# Mutating a helical minibinder against flagellar protein FlgN

The target is flagellar protein FlgN from Hyphomicrobiales.

Target sequence: MASIFGFRSRDPARDKQTDLARFDRLAKLLDQITAEIAAEKTGLEARYRSKSTNAAFLVESMENGSASARKLSEVGELTKSILNCEQRIAELVRQTSRMKELRHSLDAIVGEDGRSSDSHGEYVKPAGRFG

Starting binder: NQELKNDQNYHILSQSVLIAYRTMLSEAKNAGDVDQDRIALLKRKIKKVKRNIVAAEENIAAIKAEIAS

Backbone model:
Amino acid sequence: MASIFGFRSRDPARDKQTDLARFDRLAKLLDQITAEIAAEKTGLEARYRSKSTNAAFLVESMENGSASARKLSEVGELTKSILNCEQRIAELVRQTSRMKELRHSLDAIVGEDGRSSDSHGEYVKPAGRFG
Amino acid sequence: NQELKNDQNYHILSQSVLIAYRTMLSEAKNAGDVDQDRIALLKRKIKKVKRNIVAAEENIAAIKAEIAS
């Protein structure tokens, strides 16, 4: 569509559709990111449970007096792996809360704009220049 | 120095084990078919792990006190 200066500025229904499409793209992206975070958290929780089970086995093995240099190295590696899982899970919990906050704010914006556009077809300018 | 590190790692692992057993106990209590023998076993494992955690904390504190002296 070729641009014509001065004439394109006065199609309020098309402007409203453009605005809503932009908000819709953001909403879909937030929903996608939230789903990705949830999937990663579920996988990490499963791995955390597996590592905790291995920790129980390793700890019981050391109580039987079988603490070799190799087992002490395994303890160190498993400890680091468990701490990394815990830290990442905590990060994903915080990110989920932030995504919920962003999604709620976006829904409020779209809800107000949607109600304003429901008065479509009116010749009366509702408010100011921007209305 | 290395002894302190080993005790700290053991302490961290034992805390993770405690969390795992508590989760398993909660699930066993809320199951539709409650297994009383499994609940009793998990309670015994939790009690033992809690004693091990306290012992590790005492060992760590003693080593740190010797280093500071």
């Amino acid at each position: 569509m070729a641009s014509i200066f001065g004439f394109r500025s006065r199609d309020p229904a098309r402007d409203k559709q453009t605005d809503l499409a932009r908000f819709d793209r953001l909403a879909k992206l937030l929903d996608q990111i939230t789903a990705e975070i949830a999937a990663e958290k579920t996988g990490l929780e499963a791995r955390y449970r597996s590592k905790s089970t291995n920790a129980a086995f390793l700890v019981e093995s050391m109580e039987n007096g079988s603490a070799s240099a190799r087992k002490l190295s395994e303890v160190g590696e498993l400890t680091k792996s468990i701490l990394n899982c815990e830290q990442r899970i905590a990060e994903l919990v915080r990110q989920t809360s932030r995504m919920k906050e962003l999604r709620h704010s976006l829904d409020a914006i779209v809800g107000e704009d949607g109600r304003s556009s429901d008065s479509h077809g009116e010749y009366v300018k509702p408010a100011g220049r921007f209305g | 120095n290395q002894e302190l590190k080993n005790d700290q790692n053991y302490h961290i692992l034992s805390q993770s084990v405690l969390i795992a057993y508590r989760t398993m106990l909660s699930e066993a209590k809320n199951a539709g078919d409650v297994d009383q023998d499994r609940i009793a076993l998990l309670k015994r494992k939790i009690k033992k792990v809690k004693r091990n955690i306290v012992a590790a904390e005492e060992n760590i504190a003693a080593i740190k006190a010797e280093i500071a002296s």

All structures and outcomes here come from computational predictions, not from measurements.

## Round 1: Met24→Arg

Met24, on the binder's first helix, only grazes the target's Thr53. Against the starting design, Met24→Arg is predicted to be about equivalent. The arginine hydrogen-bonds to Thr53, but that may only just repay the cost of pulling polar groups out of water. Met24 stays.

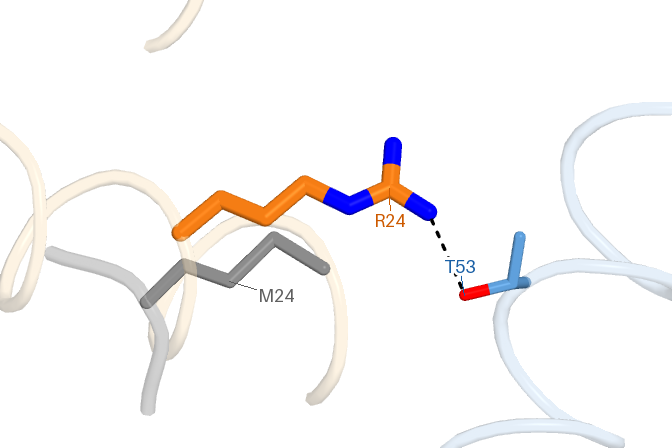
Met24→Arg beside target Thr53, with the old side chain in gray, the new one in orange and the target in blue. These views use one predicted model apiece and draw its polar contacts as dashes; the text follows the consensus of the predictions, so the two can differ.

## Round 2: Asn6→Glu + Lys45→Glu

Binder Asn6 rests on target Leu72, while Lys45, on the binder's second helix, forms a salt bridge with target Glu60. What this pair produces is far weaker predicted binding, with no reliable placement of the binder. Repulsion between Glu45 and Glu60 is plausible, though a charge beside Leu72 could also hurt. Neither mutation is kept.

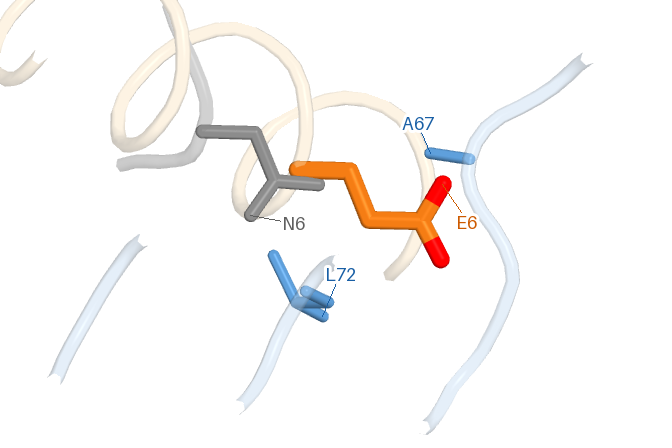
Asn6→Glu with target Ala67 and Leu72.

## Round 3: Ile12→Phe + Leu13→Asn

On the binder's first helix, Ile12 touches target Thr79 and Leu83, and Leu13 sits among target Ala55, Val59, Val75, Leu78 and Thr79. Together, these mutations decrease predicted affinity and are dropped. The binding mode becomes uncertain. A polar amide probably suits that greasy patch poorly, but the bulkier Phe12 may matter too.

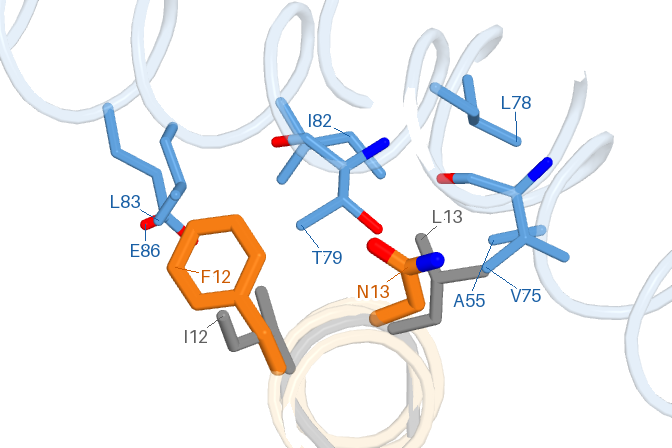
Ile12→Phe + Leu13→Asn laid onto the earlier design's pose, near target Ala55, Val75, Leu78, Thr79 and Leu83.

## Round 4: Leu13→Tyr

Here only binder Leu13 changes, in the target patch around Val59 and Leu78. Compared with the best design so far, the tyrosine variant is predicted to be worse, and leucine stays. There is no dependable structure to inspect, but the ring may be too large and its hydroxyl awkward to bury.

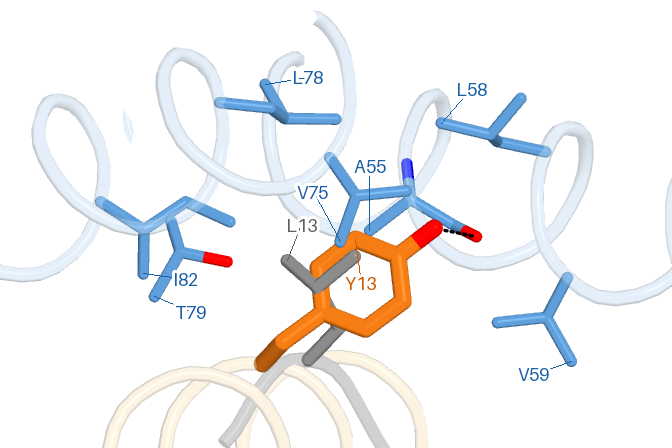
Leu13→Tyr among target Ala55, Val59, Val75 and Leu78.

## Round 5: Leu13→Asn

Asparagine alone now replaces binder Leu13 against the same nonpolar target residues. The result is far weaker predicted binding and no settled pose, so it is discarded. The side chains are similar in size, which points to lost hydrophobic character. The milder drop in round 3 could mean Phe12 compensates somewhat, but both structures are uncertain.

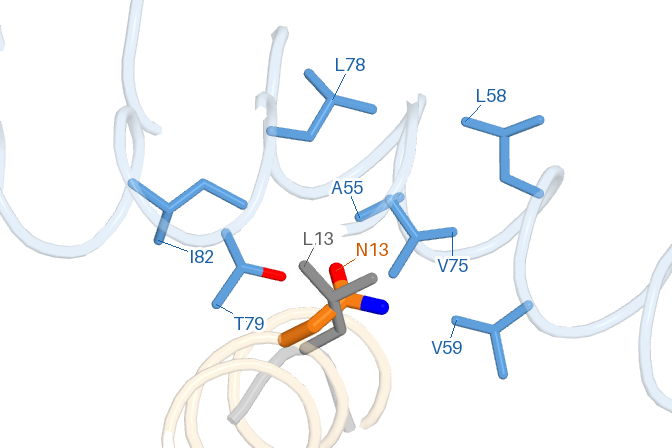
Leu13→Asn among target Ala55, Val59, Val75 and Leu78.

## Round 6: Ser16→Trp + Lys48→Met

Binder Ser16 hydrogen-bonds to target Tyr48 and Ser52 and touches Ile82; binder Lys48 pairs with target Glu63. The double change lowers computed affinity and is set aside. The complex cannot be modelled with confidence. Tryptophan may crowd the serine's site, and methionine cannot keep the salt bridge; either could be responsible.

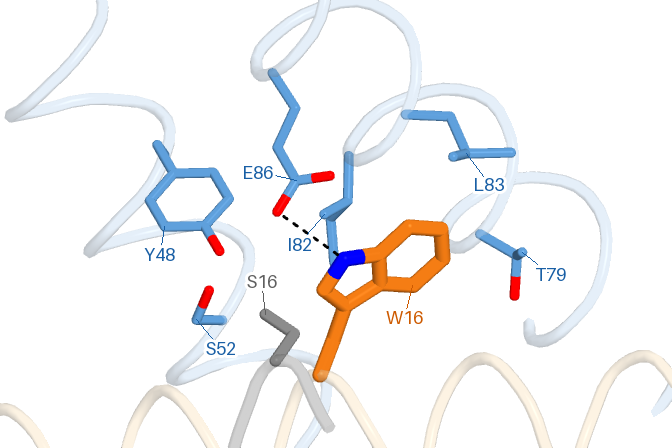
Ser16→Trp near target Tyr48, Ser52, Ile82 and Glu86.

## Round 7: Ile12→Tyr + Lys45→Tyr

Binder Ile12 lies against target Thr79 and Leu83, and binder Lys45 pairs with target Glu60. Relative to the best design so far, the two tyrosines are predicted to be far worse, and neither is kept. No convincing pose emerges. As in round 2, losing the Glu60 salt bridge is a suspect, but neither round isolates it.

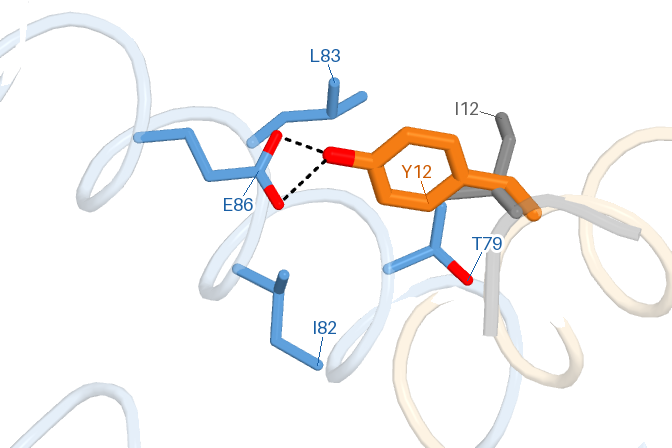
Ile12→Tyr with target Thr79, Ile82, Leu83 and Glu86.

## Round 8: Met24→Trp + Arg51→Lys

Binder Met24 brushes target Thr53, while binder Arg51 has no lasting contact with FlgN. What these mutations produce is tighter predicted binding, and both are carried forward. Trp24 packs against Thr53, and Lys51 still has no steady partner. The broad indole plausibly covers more surface than methionine, though its share cannot be separated from that of Lys51.

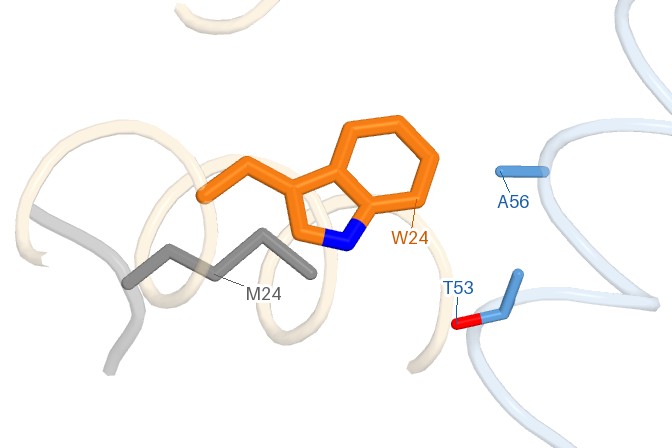
Met24→Trp with target Thr53 and Ala56.

## Round 9: Asn9→Leu + Leu13→Val

Binder Asn9 leans on target Thr79, and binder Leu13 contacts target Ala55, Val59, Val75 and Leu78. Changing both sharply decreases predicted affinity, so the pair is dropped. The binder's placement is unresolved. Valine may be too short to fill the patch and is less comfortable in a helix, while Leu9 removes a polar group near Thr79.

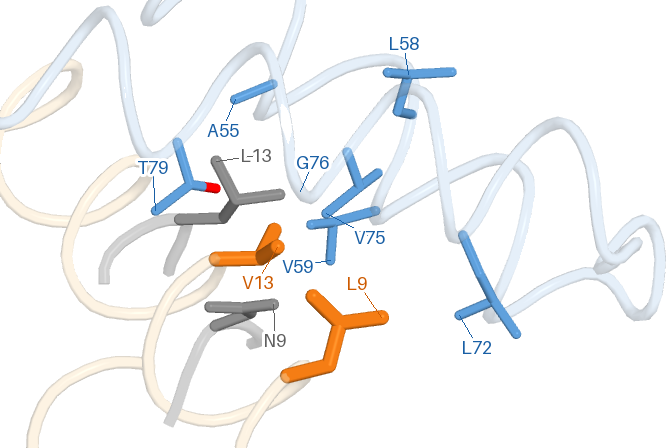
Asn9→Leu + Leu13→Val near target Ala55, Val59, Val75, Gly76 and Thr79.

## Round 10: Leu13→Ser + Tyr21→Asn

Binder Leu13 fills the nonpolar patch, while binder Tyr21 rests on target Ala56 and hydrogen-bonds to Glu60. Against the best design so far, this variant is predicted to be far worse and is discarded. It has no trustworthy pose, but both replacements are smaller and polar, so lost packing is a likely cause.

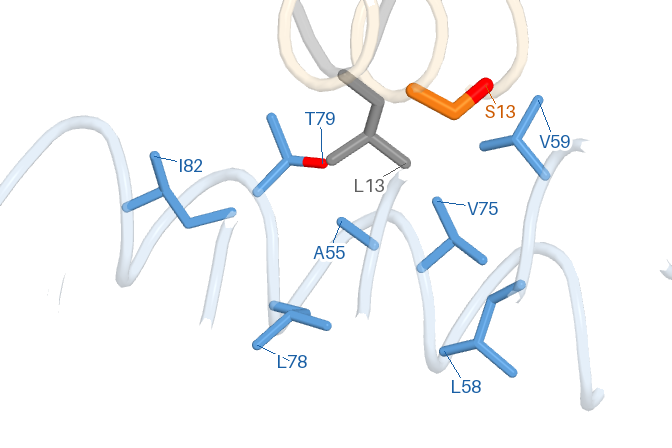
Leu13→Ser among target Ala55, Val59, Val75 and Leu78.

## Round 11: Asp7→Ala

Asp7, early in the binder's first helix, makes no steady contact with the target. What Asp7→Ala produces is far tighter predicted binding, giving a new best design so far.

Ala7 has no steady contact either, but elsewhere binder Asn9 gains target Gly76, binder Tyr10 gains target Met62, and Trp24 replaces binder Ala20 against target Ser52. These shifts hardly explain so large a gain. Alanine may stabilize the helix, or losing a negative charge may help near the target's glutamates.

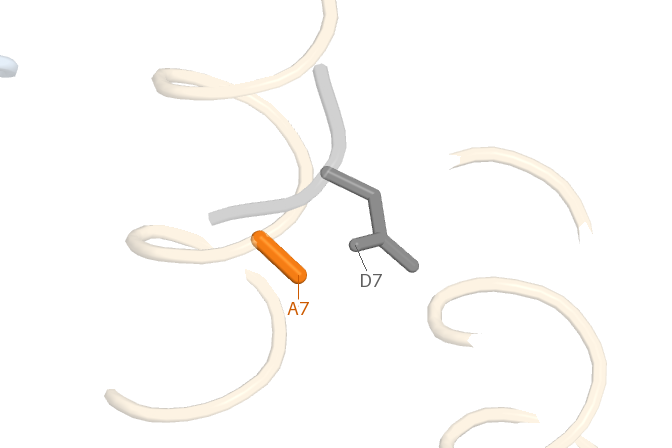
Asp7→Ala, with no target residue close enough to draw.

## Round 12: Val17→Ile + Tyr21→Arg

Binder Val17 nestles against target Ala55, Ala56 and Val59, and binder Tyr21 engages target Ala56 and Glu60. This change greatly decreases modelled affinity and is not kept.

Ile17 retains valine's partners, while Arg21 forms a salt bridge with Glu60 but leaves Ala56. Binder Asn9, Tyr10 and Leu13 lose target Gly76, Met62 and Val59 respectively, as binder Leu13 and Ser16 pick up target Thr79 and Ile82. Extra bulk at 17 or the missing ring at 21 may reseat the helix less favorably.

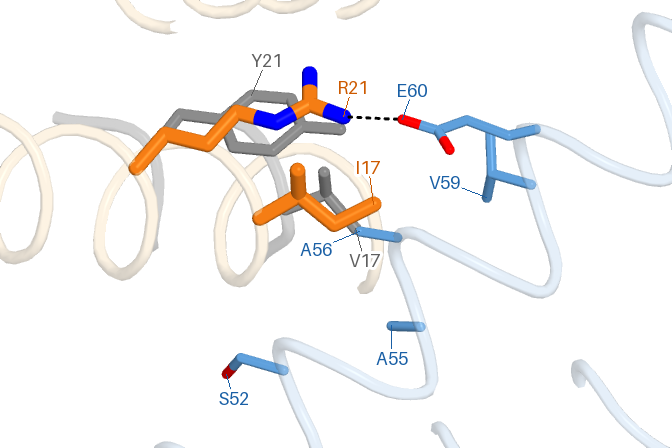
Val17→Ile + Tyr21→Arg with target Ala55, Ala56, Val59 and Glu60.

## Round 13: Ser16→Arg + Asn52→Lys

Binder Ser16 now only skims target Ile82 and Glu86, and binder Asn52 touches and hydrogen-bonds to target Glu63. Compared with the best design so far, the pair is predicted to be better, and both are carried forward.

Arg16 lies along Ile82 and Glu86 and forms a salt bridge with the latter. Lys52 hydrogen-bonds to the target backbone at Val59 and Met62, while binder Lys48 stops packing against Glu63. Arginine's long stem and charged tip seem well matched to their neighbors, and lysine may cap the end of a target helix. Either could account for the gain.

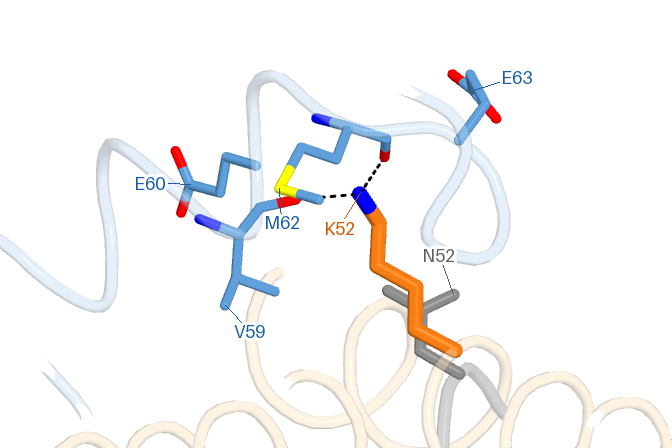
Asn52→Lys with target Val59, Glu60, Met62 and Glu63.

## Round 14: Leu13→Gly + Arg16→Glu

Binder Leu13 occupies the hydrophobic patch, and binder Arg16 pairs with target Glu86. These mutations yield far weaker predicted binding with no reliable pose, and are dropped. Glycine presumably empties the patch and loosens the helix, while Glu16 would face a like charge.

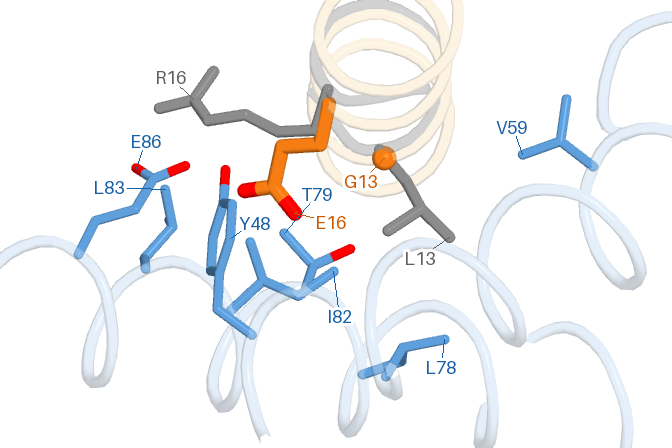
Leu13→Gly + Arg16→Glu laid onto the earlier design's pose, near target Val59, Leu78, Ile82 and Glu86.

## Round 15: Leu13→Ser + Val17→Met

Binder Leu13 and Val17, a helical turn apart, share target Ala55 and Val59. Replacing them greatly reduces expected affinity, so both stay as they were. The new contacts are uncertain. Serine probably gives up leucine's packing, and methionine may be too long for valine's site.

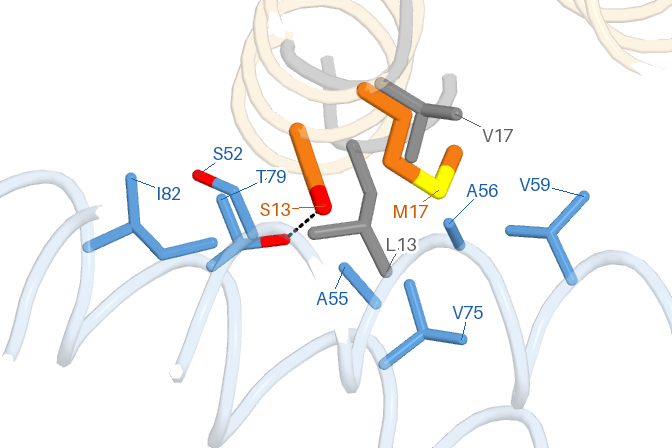
Leu13→Ser + Val17→Met near target Ala55, Ala56, Val59 and Val75.

## Round 16: Lys52→Ile

Binder Lys52 donates hydrogen bonds to the target backbone at Val59 and Met62. Against the best design so far, isoleucine is predicted to be about equivalent, and lysine stays. Ile52 packs against target Val59 and Glu63, and binder Lys48 regains its Glu63 contact. Binder Tyr10 adds a hydrogen bond to the Val59 backbone and touches target Val75. These contacts apparently offset those lost.

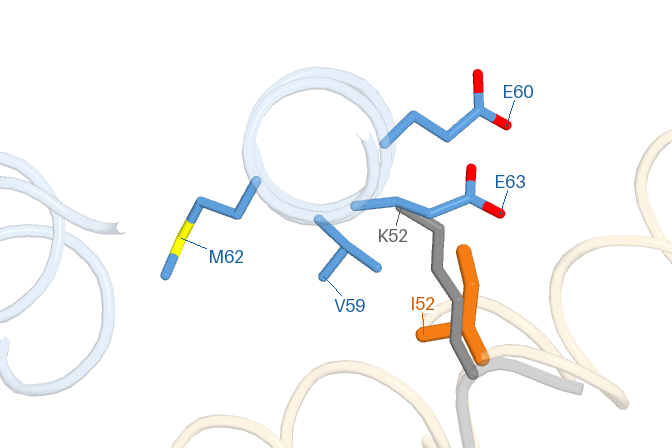
Lys52→Ile with target Val59, Glu60, Met62 and Glu63.

## Round 17: Glu27→Asn

Binder Glu27 forms a salt bridge with target Arg49. What Glu27→Asn produces is essentially unaltered predicted binding, so Glu27 remains. Asn27 has no steady partner, suggesting that this bridge, probably exposed to water, contributes little.

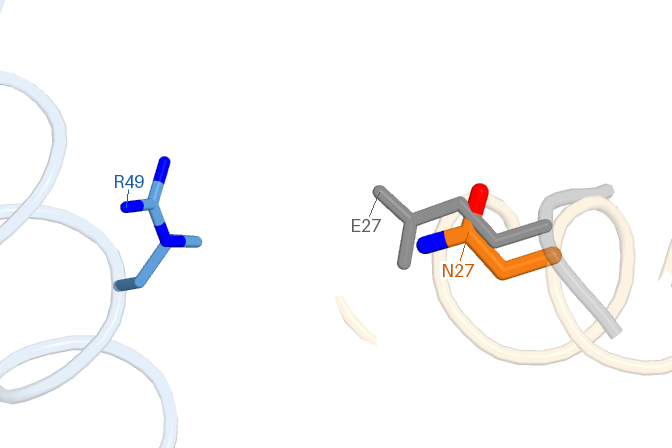
Glu27→Asn beside target Arg49.

## Asp7→Ala + Ser16→Arg + Met24→Trp + Arg51→Lys + Asn52→Lys

The best design overall comes from round 13 and also carries the mutations of rounds 8 and 11. It is predicted to bind far better than the start, with a confidently modelled interface.

Final binder: NQELKNAQNYHILSQRVLIAYRTWLSEAKNAGDVDQDRIALLKRKIKKVKKKIVAAEENIAAIKAEIAS

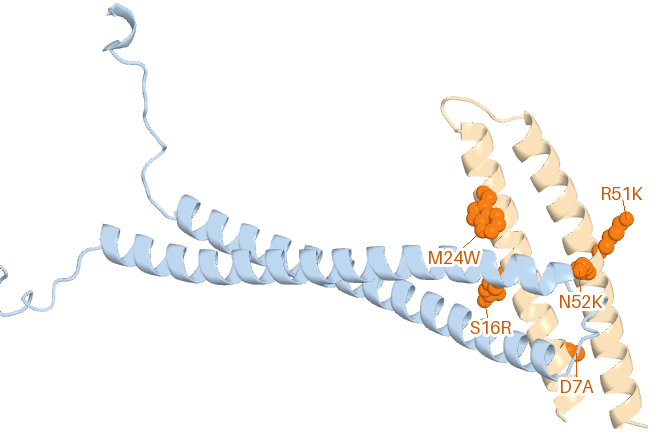
The whole final complex, with the target pale blue, the binder pale orange and side chains that differ from the start as orange spheres.

## What FlgN wants from a binder

The predictions favor a hydrophobic center on the binder's first helix. Leucine at 13 has the clearest support, lying against target Ala55, Val59, Val75 and Leu78: tyrosine and asparagine each do worse alone, as does every pair that replaces it. Binder Tyr10, Ile12, Val17 and Tyr21 extend that surface, though none is tested alone. Away from the contacts, alanine is strongly favored over aspartate at binder position 7.

Around this center, paired mutations suggest a preference for binder Trp24 over target Ser52 and Thr53, binder Arg16 toward target Glu86, and binder Lys45 toward target Glu60. Binder position 52 accepts lysine or isoleucine, and 27 accepts glutamate or asparagine.

The predictions argue against shrinking Leu13 or making it polar, against combining Ile17 with Arg21, and, less certainly, against acidic binder residues facing the target's Glu60 or Glu86.